# Side-chain swaps in a minibinder against a VOC family protein

The target was a VOC family protein from a Clostridiales bacterium. Its modelled binding site ran along an exposed β-strand and took in neighbouring strand and helix residues, many of them charged.

Target sequence: MLKGLHHIAILASDRAETLAFYEALGFVVTENHVRAERKDEIIFMEQAGVVLELFISAGNPPRVSFPEAYGLRHVAFRVEDASAAREVLIRKGYAPQELRHDTFTGDAMFFVMDPDGLPIEIHE

Starting minibinder, 75 residues: MEEIIREVEKNKRFDITIKVPKEDVKRVKEEYYEVAEEVAKENPKNLVSNVFRVTDTEDEDTVKLRITIRLLELR

Here is the predicted structure of the unmutated complex.
């Protein structure tokens, strides 16, 4: 029935900060769709078969971080070298969390928050 | 930029394929991103759709970049 992940839709408040963040992760813009009167924009970004659909819309309530709501908790992306990826993000001015090791596999991983506080997991 | 905007407004579509150095792809995308935003400002009740498609060439240092900007009606 299902054949794979088609895309992940993310609601974001600031276009420039959001694009910079996901570009720092290696995503590139492939499409943008603008409705100027409605003051909204949809931007598609892609990397390694992953498609992000970014809804840029100001004035939405902030994401609930505590207590956690039911639903999607975080998104995890695969990398070859989590330590190197973490250093790249620090050099670009982001604040990734400390490098950790997966309790089940021992593989390196860390979290970094997108500009609206969505937890992004980077995992070997 | 203005010539492209007029073409989109007249024909509801602008479509071009250009060969660019790989190092220039981001800069060229940014230029056409600005064009699409200006079309949207001039046509605030329309949906402006801008799609980039990159394909390889025989030359490993270049790509073909297709830019399609459309002026669509919202429903």
């Amino acid at each position: 029935m299902l054949k794979g992940l088609h895309h992940i839709a993310i609601l974001a408040s600031d276009r420039a900060e959001t694009l910079a963040f996901y570009e720092a992760l290696g995503f590139v813009v492939t499409e943008n769709h603008v409705r100027a009167e409605r003051k909204d924009e949809i931007i598609f970004m892609e990397q390694a078969g992953v498609v992000l659909e970014l809804f840029i819309s100001a004035g939405n309530p902030p994401r609930v971080s505590f207590p956690e709501a039911y639903g999607l908790r975080h998104v995890a992306f695969r990398v070859e070298d989590a330590s190197a990826a973490r250093e790249v993000l620090i050099r670009k001015g982001y604040a990734p969390q400390e490098l950790r090791h997966d309790t089940f596999t021992g593989d390196a991983m860390f979290f970094v928050m997108d500009p609206d506080g969505l937890p992004i997991e980077i995992h070997e | 930029m203005e010539e492209i905007i007029r073409e989109v407004e007249k024909n509801k579509r602008f479509d071009i394929t250009i060969k660019v150095p790989k190092e220039d792809v981001k800069r060229v995308k940014e230029e056409y991103y600005e064009v699409a935003e200006e079309v949207a400002k001039e046509n605030p009740k329309n949906l402006v759709s801008n799609v980039f498609r990159v394909t390889d060439t025989e030359d490993e240092d270049t790509v073909k970049l297709r830019i399609t900007i459309r002026l669509l009606e919202l429903r």

All structures and changes in binding were computed, not measured.

In the starting model, the binder's second strand paired with the target strand, with binder V48, N50 and F52 making backbone hydrogen bonds to target V34, N32 and T30, respectively. The binder's second helix lay alongside, and its loop residues reached target R35 and E37. Each variant was made from the best design so far and compared with it.

## The second helix and the paired strand

K26H was predicted to leave binding about unchanged. On the binder's second helix, K26 had formed a salt bridge with target E23, and histidine made a hydrogen bond to the same residue. Elsewhere, binder Y33 and F52 gained packing against target L19 and V29, while binder E30 came near the like-charged target E23. The salt bridge appeared replaceable, but the swap was not kept.

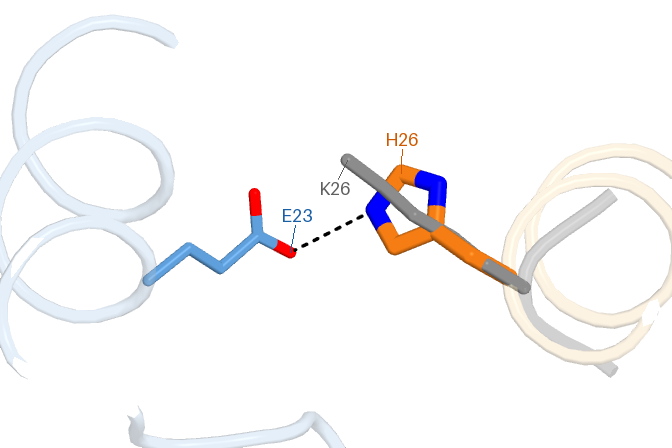
Binder swap K26H beside target E23, with the old side chain in gray, the new one in orange and the target in blue. Only one of the repeated predictions is pictured each time, with dashes for its possible hydrogen bonds; some don't hold up in repeat predictions, and the text doesn't count them.

With K29H+L47M+V48L in place, predicted binding was weaker than for the starting design. Binder H29 rested against target V29 without the lysine's hydrogen bond to its backbone. Binder M47 kept contact with target R35 but not H33, and L48 preserved the backbone bond to target V34. The links from binder K26 to target E23 and binder Y33 to target E41 also disappeared. Lost polar contacts may have contributed, though no single swap could be blamed.

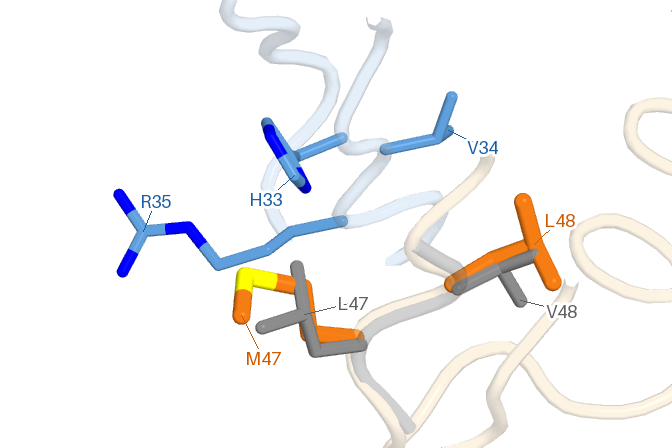
Binder swaps L47M and V48L with target H33, V34 and R35.

The prediction for K45N placed it far below the starting design. Binder K45, in the loop leading into the second strand, had lain against target E37, and the variant could not be placed reliably on the target. A long, positive side chain may have suited this acidic neighbour better than a short, neutral amide, although the original contact hardly explained so large a loss.

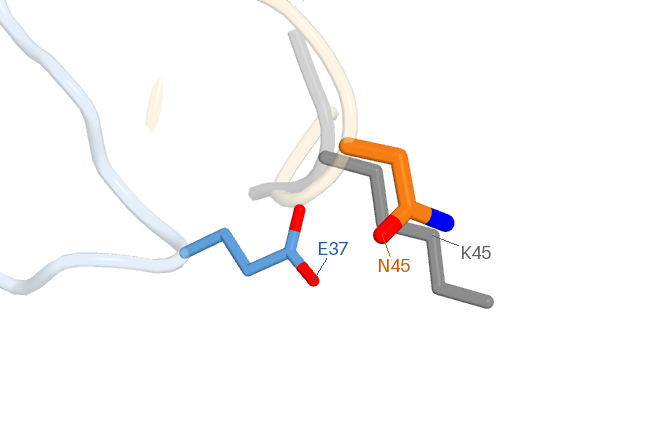
Binder swap K45N with target E37.

S49N left the design a much weaker binder in the prediction. On the paired strand, binder S49 had made a hydrogen bond to target H33, whereas with asparagine no dependable model of the complex emerged. Asparagine can also form hydrogen bonds, so the small size or particular geometry of serine may have mattered.

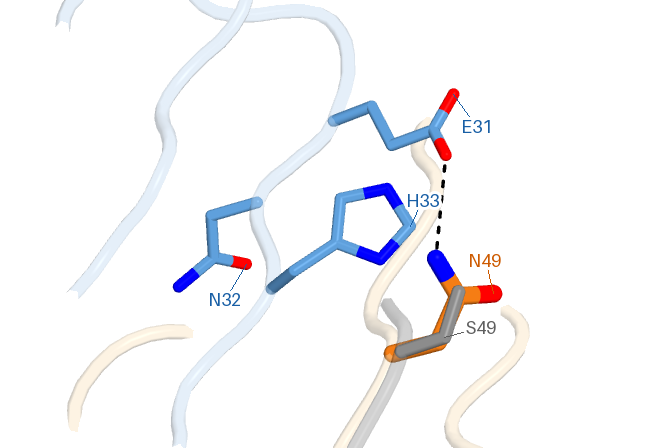
Binder swap S49N with target E31, N32 and H33.

Against the starting design, E37Q+L47I+S49M was expected to lose heavily on binding. The binder's E37 had formed a salt bridge with target R15 while sitting near the like-charged target E41, and glutamine instead leaned on target V34. Binder I47 touched target R35 but no longer H33, M49 replaced the hydrogen bond to target H33 with packing, and binder F52 gained contact with target V29. The loss was consistent with a need for serine at position 49, but the three effects could not be separated.

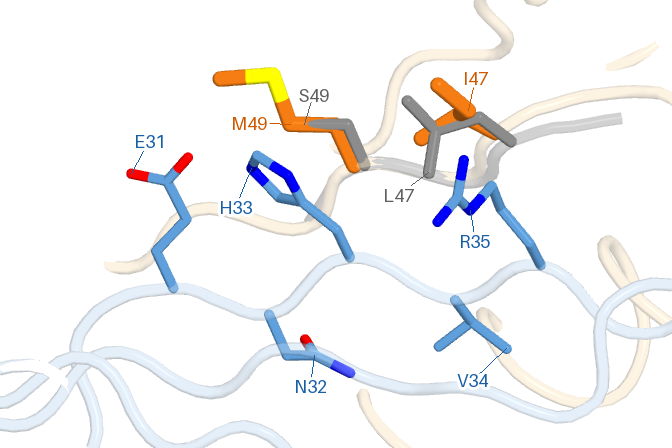
Binder swaps L47I and S49M with the target strand from E31 to R35.

The binder was altered by Y33M, and its predicted grip on the target tightened greatly. On the second helix, Y33 had made hydrogen bonds to target R15 and E41 and lain against target R15 and N32. Methionine gave up those bonds, kept the contact with N32 and reached target V29, which binder F52 now also touched. A flexible, nonpolar side chain probably allowed a snugger hydrophobic cluster around that valine. This variant became the best design so far.

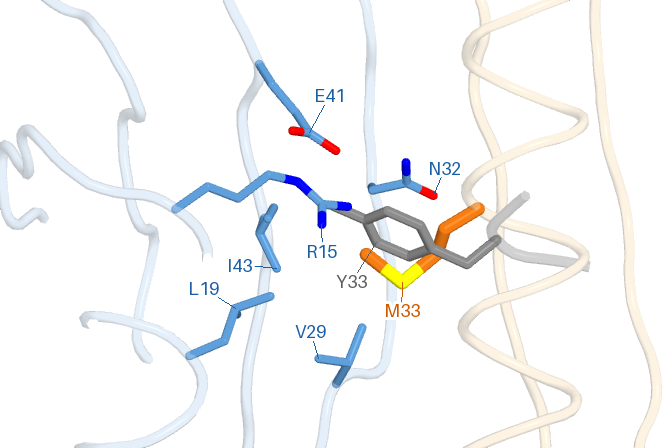
Binder swap Y33M with target R15, L19, V29, N32, E41 and I43.

## The paired strand and its neighbouring loops

N50F was predicted to weaken binding sharply relative to the Y33M design. In the middle of the paired strand, binder N50 had held target N32 through both backbone and side-chain hydrogen bonds. The phenylalanine variant had no trustworthy bound arrangement. Its ring could not supply the amide's hydrogen bonding and may have been too bulky for the space.

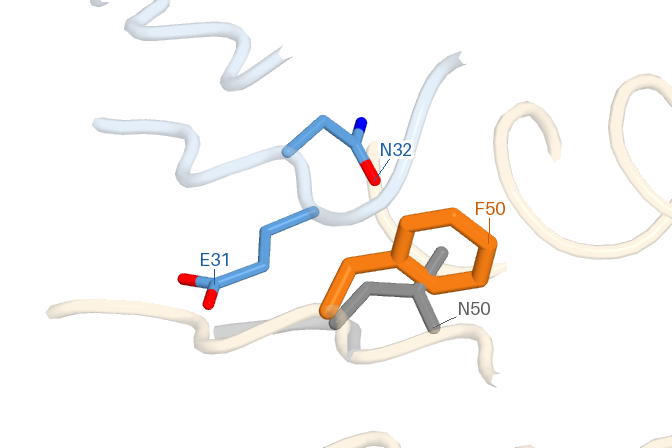
Binder swap N50F, laid onto the earlier design's pose, with target E31 and N32.

With K45R in place, computed binding was about the same as for the best design so far. Binder K45 only grazed target E37 in that design, while arginine formed a salt bridge with it. The result fitted a preference for a long, positive residue here, with the added bridge perhaps too exposed to water to contribute much. Lysine was retained.

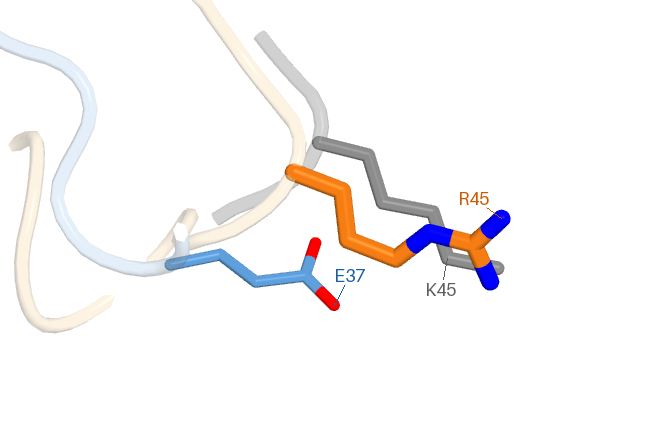
Binder swap K45R with target E37.

Modelling put V48I level with the best design so far. The backbone hydrogen bond from this binder strand position to target V34 persisted. Isoleucine, like valine, is β-branched and suits a strand, which probably explained the tolerance. The swap was not carried forward.

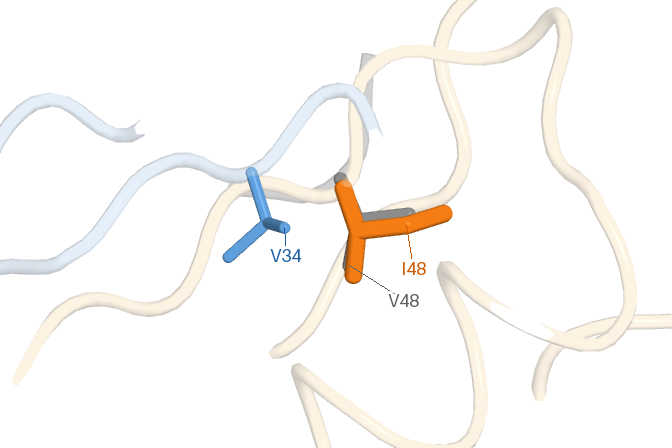
Binder swap V48I with target V34.

A40M+V48G+L74Q yielded a far weaker predicted binder. On the second helix, M40 kept the alanine's contact with target V34 and extended to target A36. Binder G48 retained the backbone bond to V34, but Q74, near the binder's C-terminus, only brushed target R35, against which leucine had packed. The salt bridge from binder E37 to target R15 was also lost. Glycine may have loosened the strand, or methionine may have crowded the helix, but neither effect was isolated.

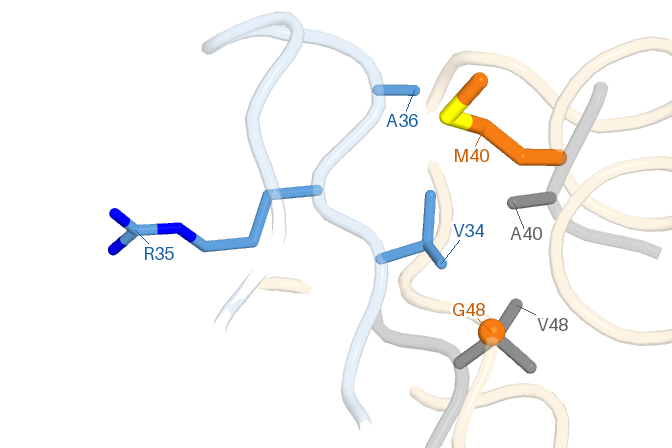
Binder swaps V48G and A40M with target V34, R35 and A36.

Against the best design so far, V48Y lost by a wide margin in predicted binding. The backbone bond to target V34 survived, and binder S49 even gained packing against target H33, so the contacts did not explain the drop. Given that isoleucine had been tolerated, the position may have required a compact, β-branched side chain.

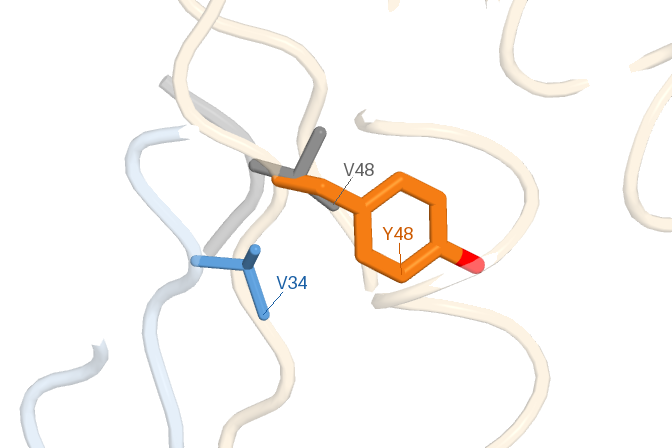
Binder swap V48Y with target V34.

The binder received A36P+F52E+L74M, and its modelled hold loosened greatly. Binder A36 had made only glancing contact with target N32, F52 had covered target V29 and T30, and L74 had rested on target R35. The variant's position on the target was too uncertain to assign new contacts. Proline within the second helix and a charge at a hydrophobic contact were both plausible causes.

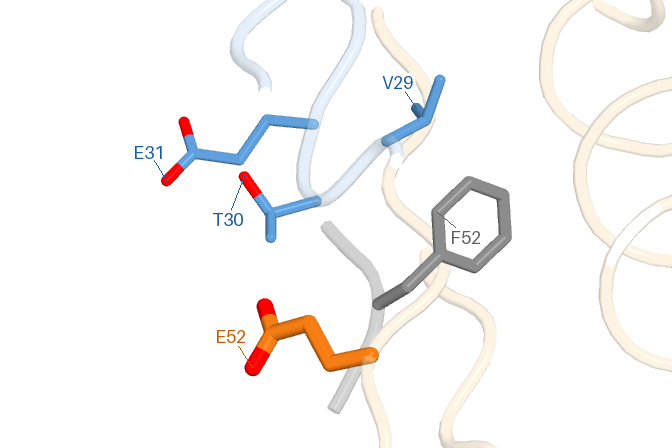
Binder swap F52E, laid onto the earlier design's pose, with target V29, T30 and E31.

N46F was expected to leave binding essentially as it was. This binder loop position scarcely reached target V34 and R35 with either side chain. The added ring apparently found no surface to bury itself against, and asparagine was kept.

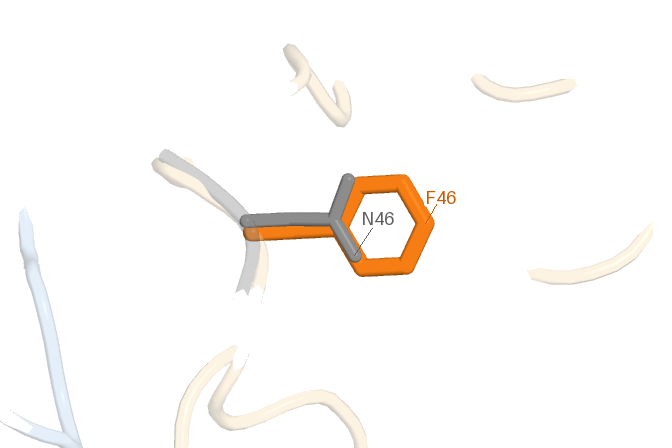
Binder swap N46F, with no target residue close enough to be drawn.

With K29V+S49Q+N50Y in place, predicted binding was far weaker than for the best design so far. The replaced binder residues had made hydrogen bonds to the backbone of target V29, to target H33 and to target N32, respectively. No reliable complex was obtained. The result echoed the single swaps at positions 49 and 50, although the share of each change remained unknown.

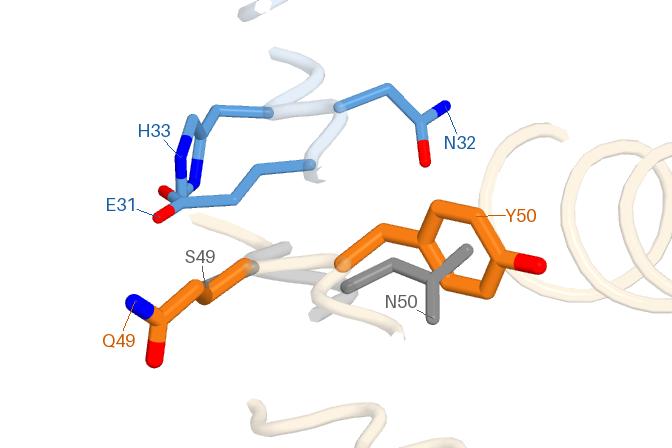
Binder swaps N50Y and S49Q, laid onto the earlier design's pose, with target E31, N32 and H33.

## The two ends of the strand pairing

The prediction for F52W placed it far below the best design so far. Tryptophan kept the phenylalanine's packing against target V29 and T30 and its backbone bond to T30, and it spread onto target E31 and N32. Binder M33, however, lost contact with target V29. The larger ring may have disturbed the hydrophobic cluster even as it touched more of the target.

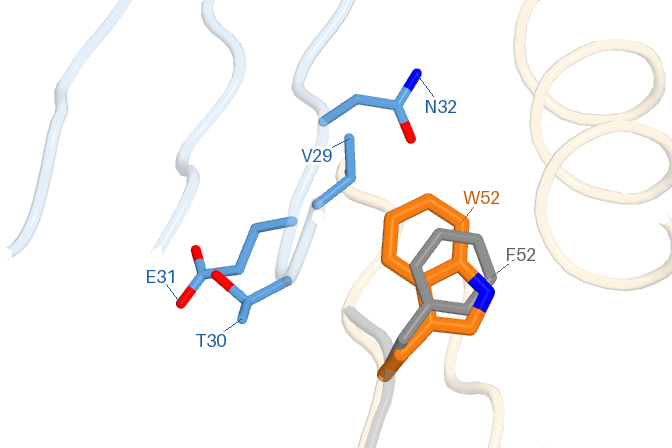
Binder swap F52W with target V29, T30, E31 and N32.

L74D made the design a stronger binder in the prediction. In the binder's C-terminal loop, leucine had simply rested against target R35. Aspartate kept that contact and added salt bridges to target R35 and R38, suggesting that a negative charge suited this basic patch better than a nonpolar group. The variant, carrying Y33M+L74D, became the best design so far.

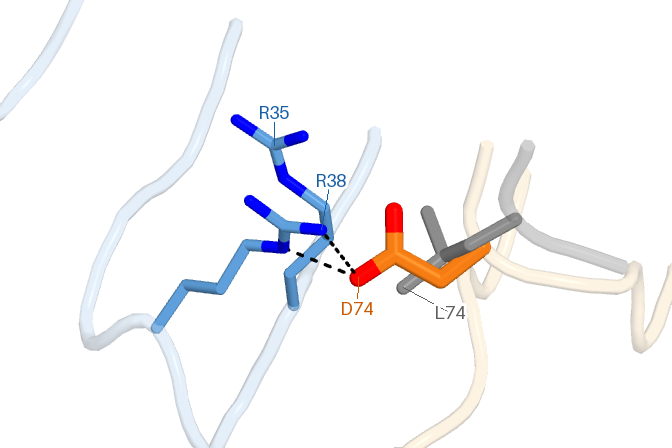
Binder swap L74D with target R35 and R38.

Against that design, F52G was predicted to lose badly on binding. Glycine preserved the backbone bond to target T30 but had no side chain to cover target V29 and T30, and binder N50 lost its packing against target N32. Backbone pairing alone thus seemed insufficient. Together with the tryptophan result, this pointed to a space well matched to phenylalanine.

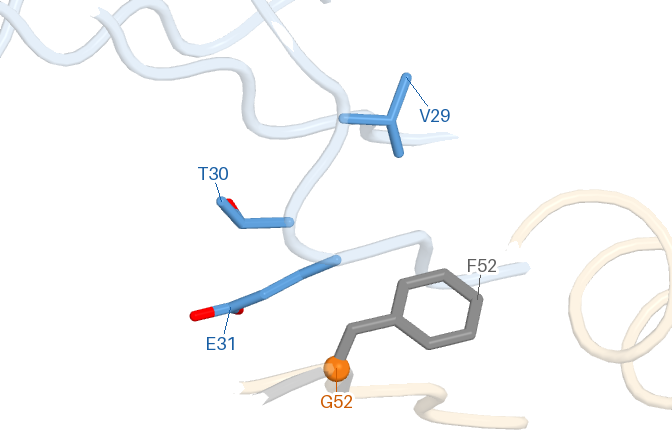
Binder swap F52G with target V29, T30 and E31.

## The helix face opposite target R15 and E41

The binder was changed by E37R+L47I+T62A, and its computed grip tightened. Reversing the charge at binder position 37 exchanged its partners: arginine formed a salt bridge with target E41 and lay against target R15 despite their like charges. Binder I47 kept contact with target R35 but not H33, and position 62, on the binder's third strand, had no steady target contact before or after.

Elsewhere, binder M33 gained packing against target I43, and binder D74 came near the like-charged target E37. Binder P44 and K45 lost their packing against target E37, as did binder N50 against target N32. The new salt bridge and the extended methionine contact were plausible sources of the gain, but none of the swaps was tested alone. All three were carried forward in the new best design so far.

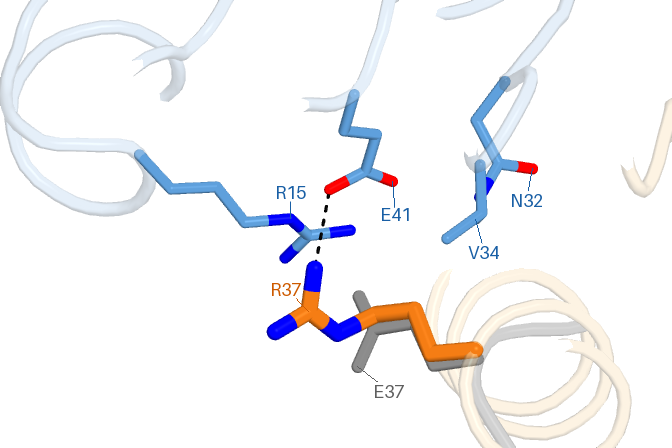
Binder swap E37R with target R15, N32, V34 and E41.

M33H+P44L+V51H was predicted to weaken binding greatly. Binder H33 made hydrogen bonds and packing contacts with target R15 and N32, but gave up the methionine's contacts with target V29 and I43. In the loop, binder L44 kept the backbone bond to target E37, and on the strand, binder H51 added a hydrogen bond to the existing contact with target E31. Like tyrosine, histidine at position 33 favoured polar partners over the hydrophobic patch, a possible cause that could not be separated from the other swaps. The variant was not kept.

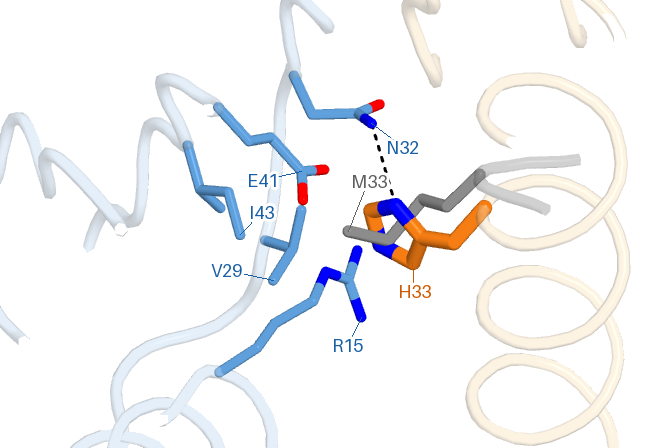
Binder swap M33H with target R15, V29, N32, E41 and I43.

## The interface as a whole

The best design overall carried Y33M+E37R+L47I+T62A+L74D. It was predicted to bind far better than the starting design, and its interface was modelled with confidence.

Final sequence: MEEIIREVEKNKRFDITIKVPKEDVKRVKEEYMEVAREVAKENPKNIVSNVFRVTDTEDEDAVKLRITIRLLEDR

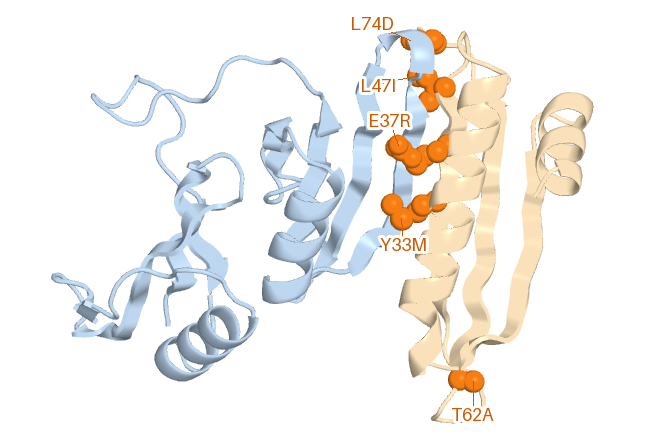
The whole final complex, with the target in pale blue, the binder in pale orange and the side chains that differ from the start as orange spheres.

The predictions favoured a binder strand paired with target T30, N32 and V34 through binder positions 52, 50 and 48. Along that strand, they preferred valine or isoleucine at 48, serine at 49 facing target H33, and asparagine at 50 facing target N32. Phenylalanine at binder position 52 and methionine at 33 supplied nonpolar cover for target V29, with the methionine also reaching target I43.

Around this core, the predictions favoured complementary charges. Aspartate suited binder position 74, near target R35 and R38, and its bridge to R38 persisted in the final model. Lysine or arginine suited binder position 45, opposite target E37. Arginine at binder position 37, bridging to target E41, was supported only as part of a combined change.

The models argued against aromatic rings at binder positions 48 and 50, larger residues at 49, asparagine at 45, enlarging or removing the ring at 52, and probably polar rings at 33. Extra hydrogen bonds or broader contact did not by themselves improve predicted binding, which appeared to depend more on a closely fitting strand and an intact hydrophobic cluster beside it.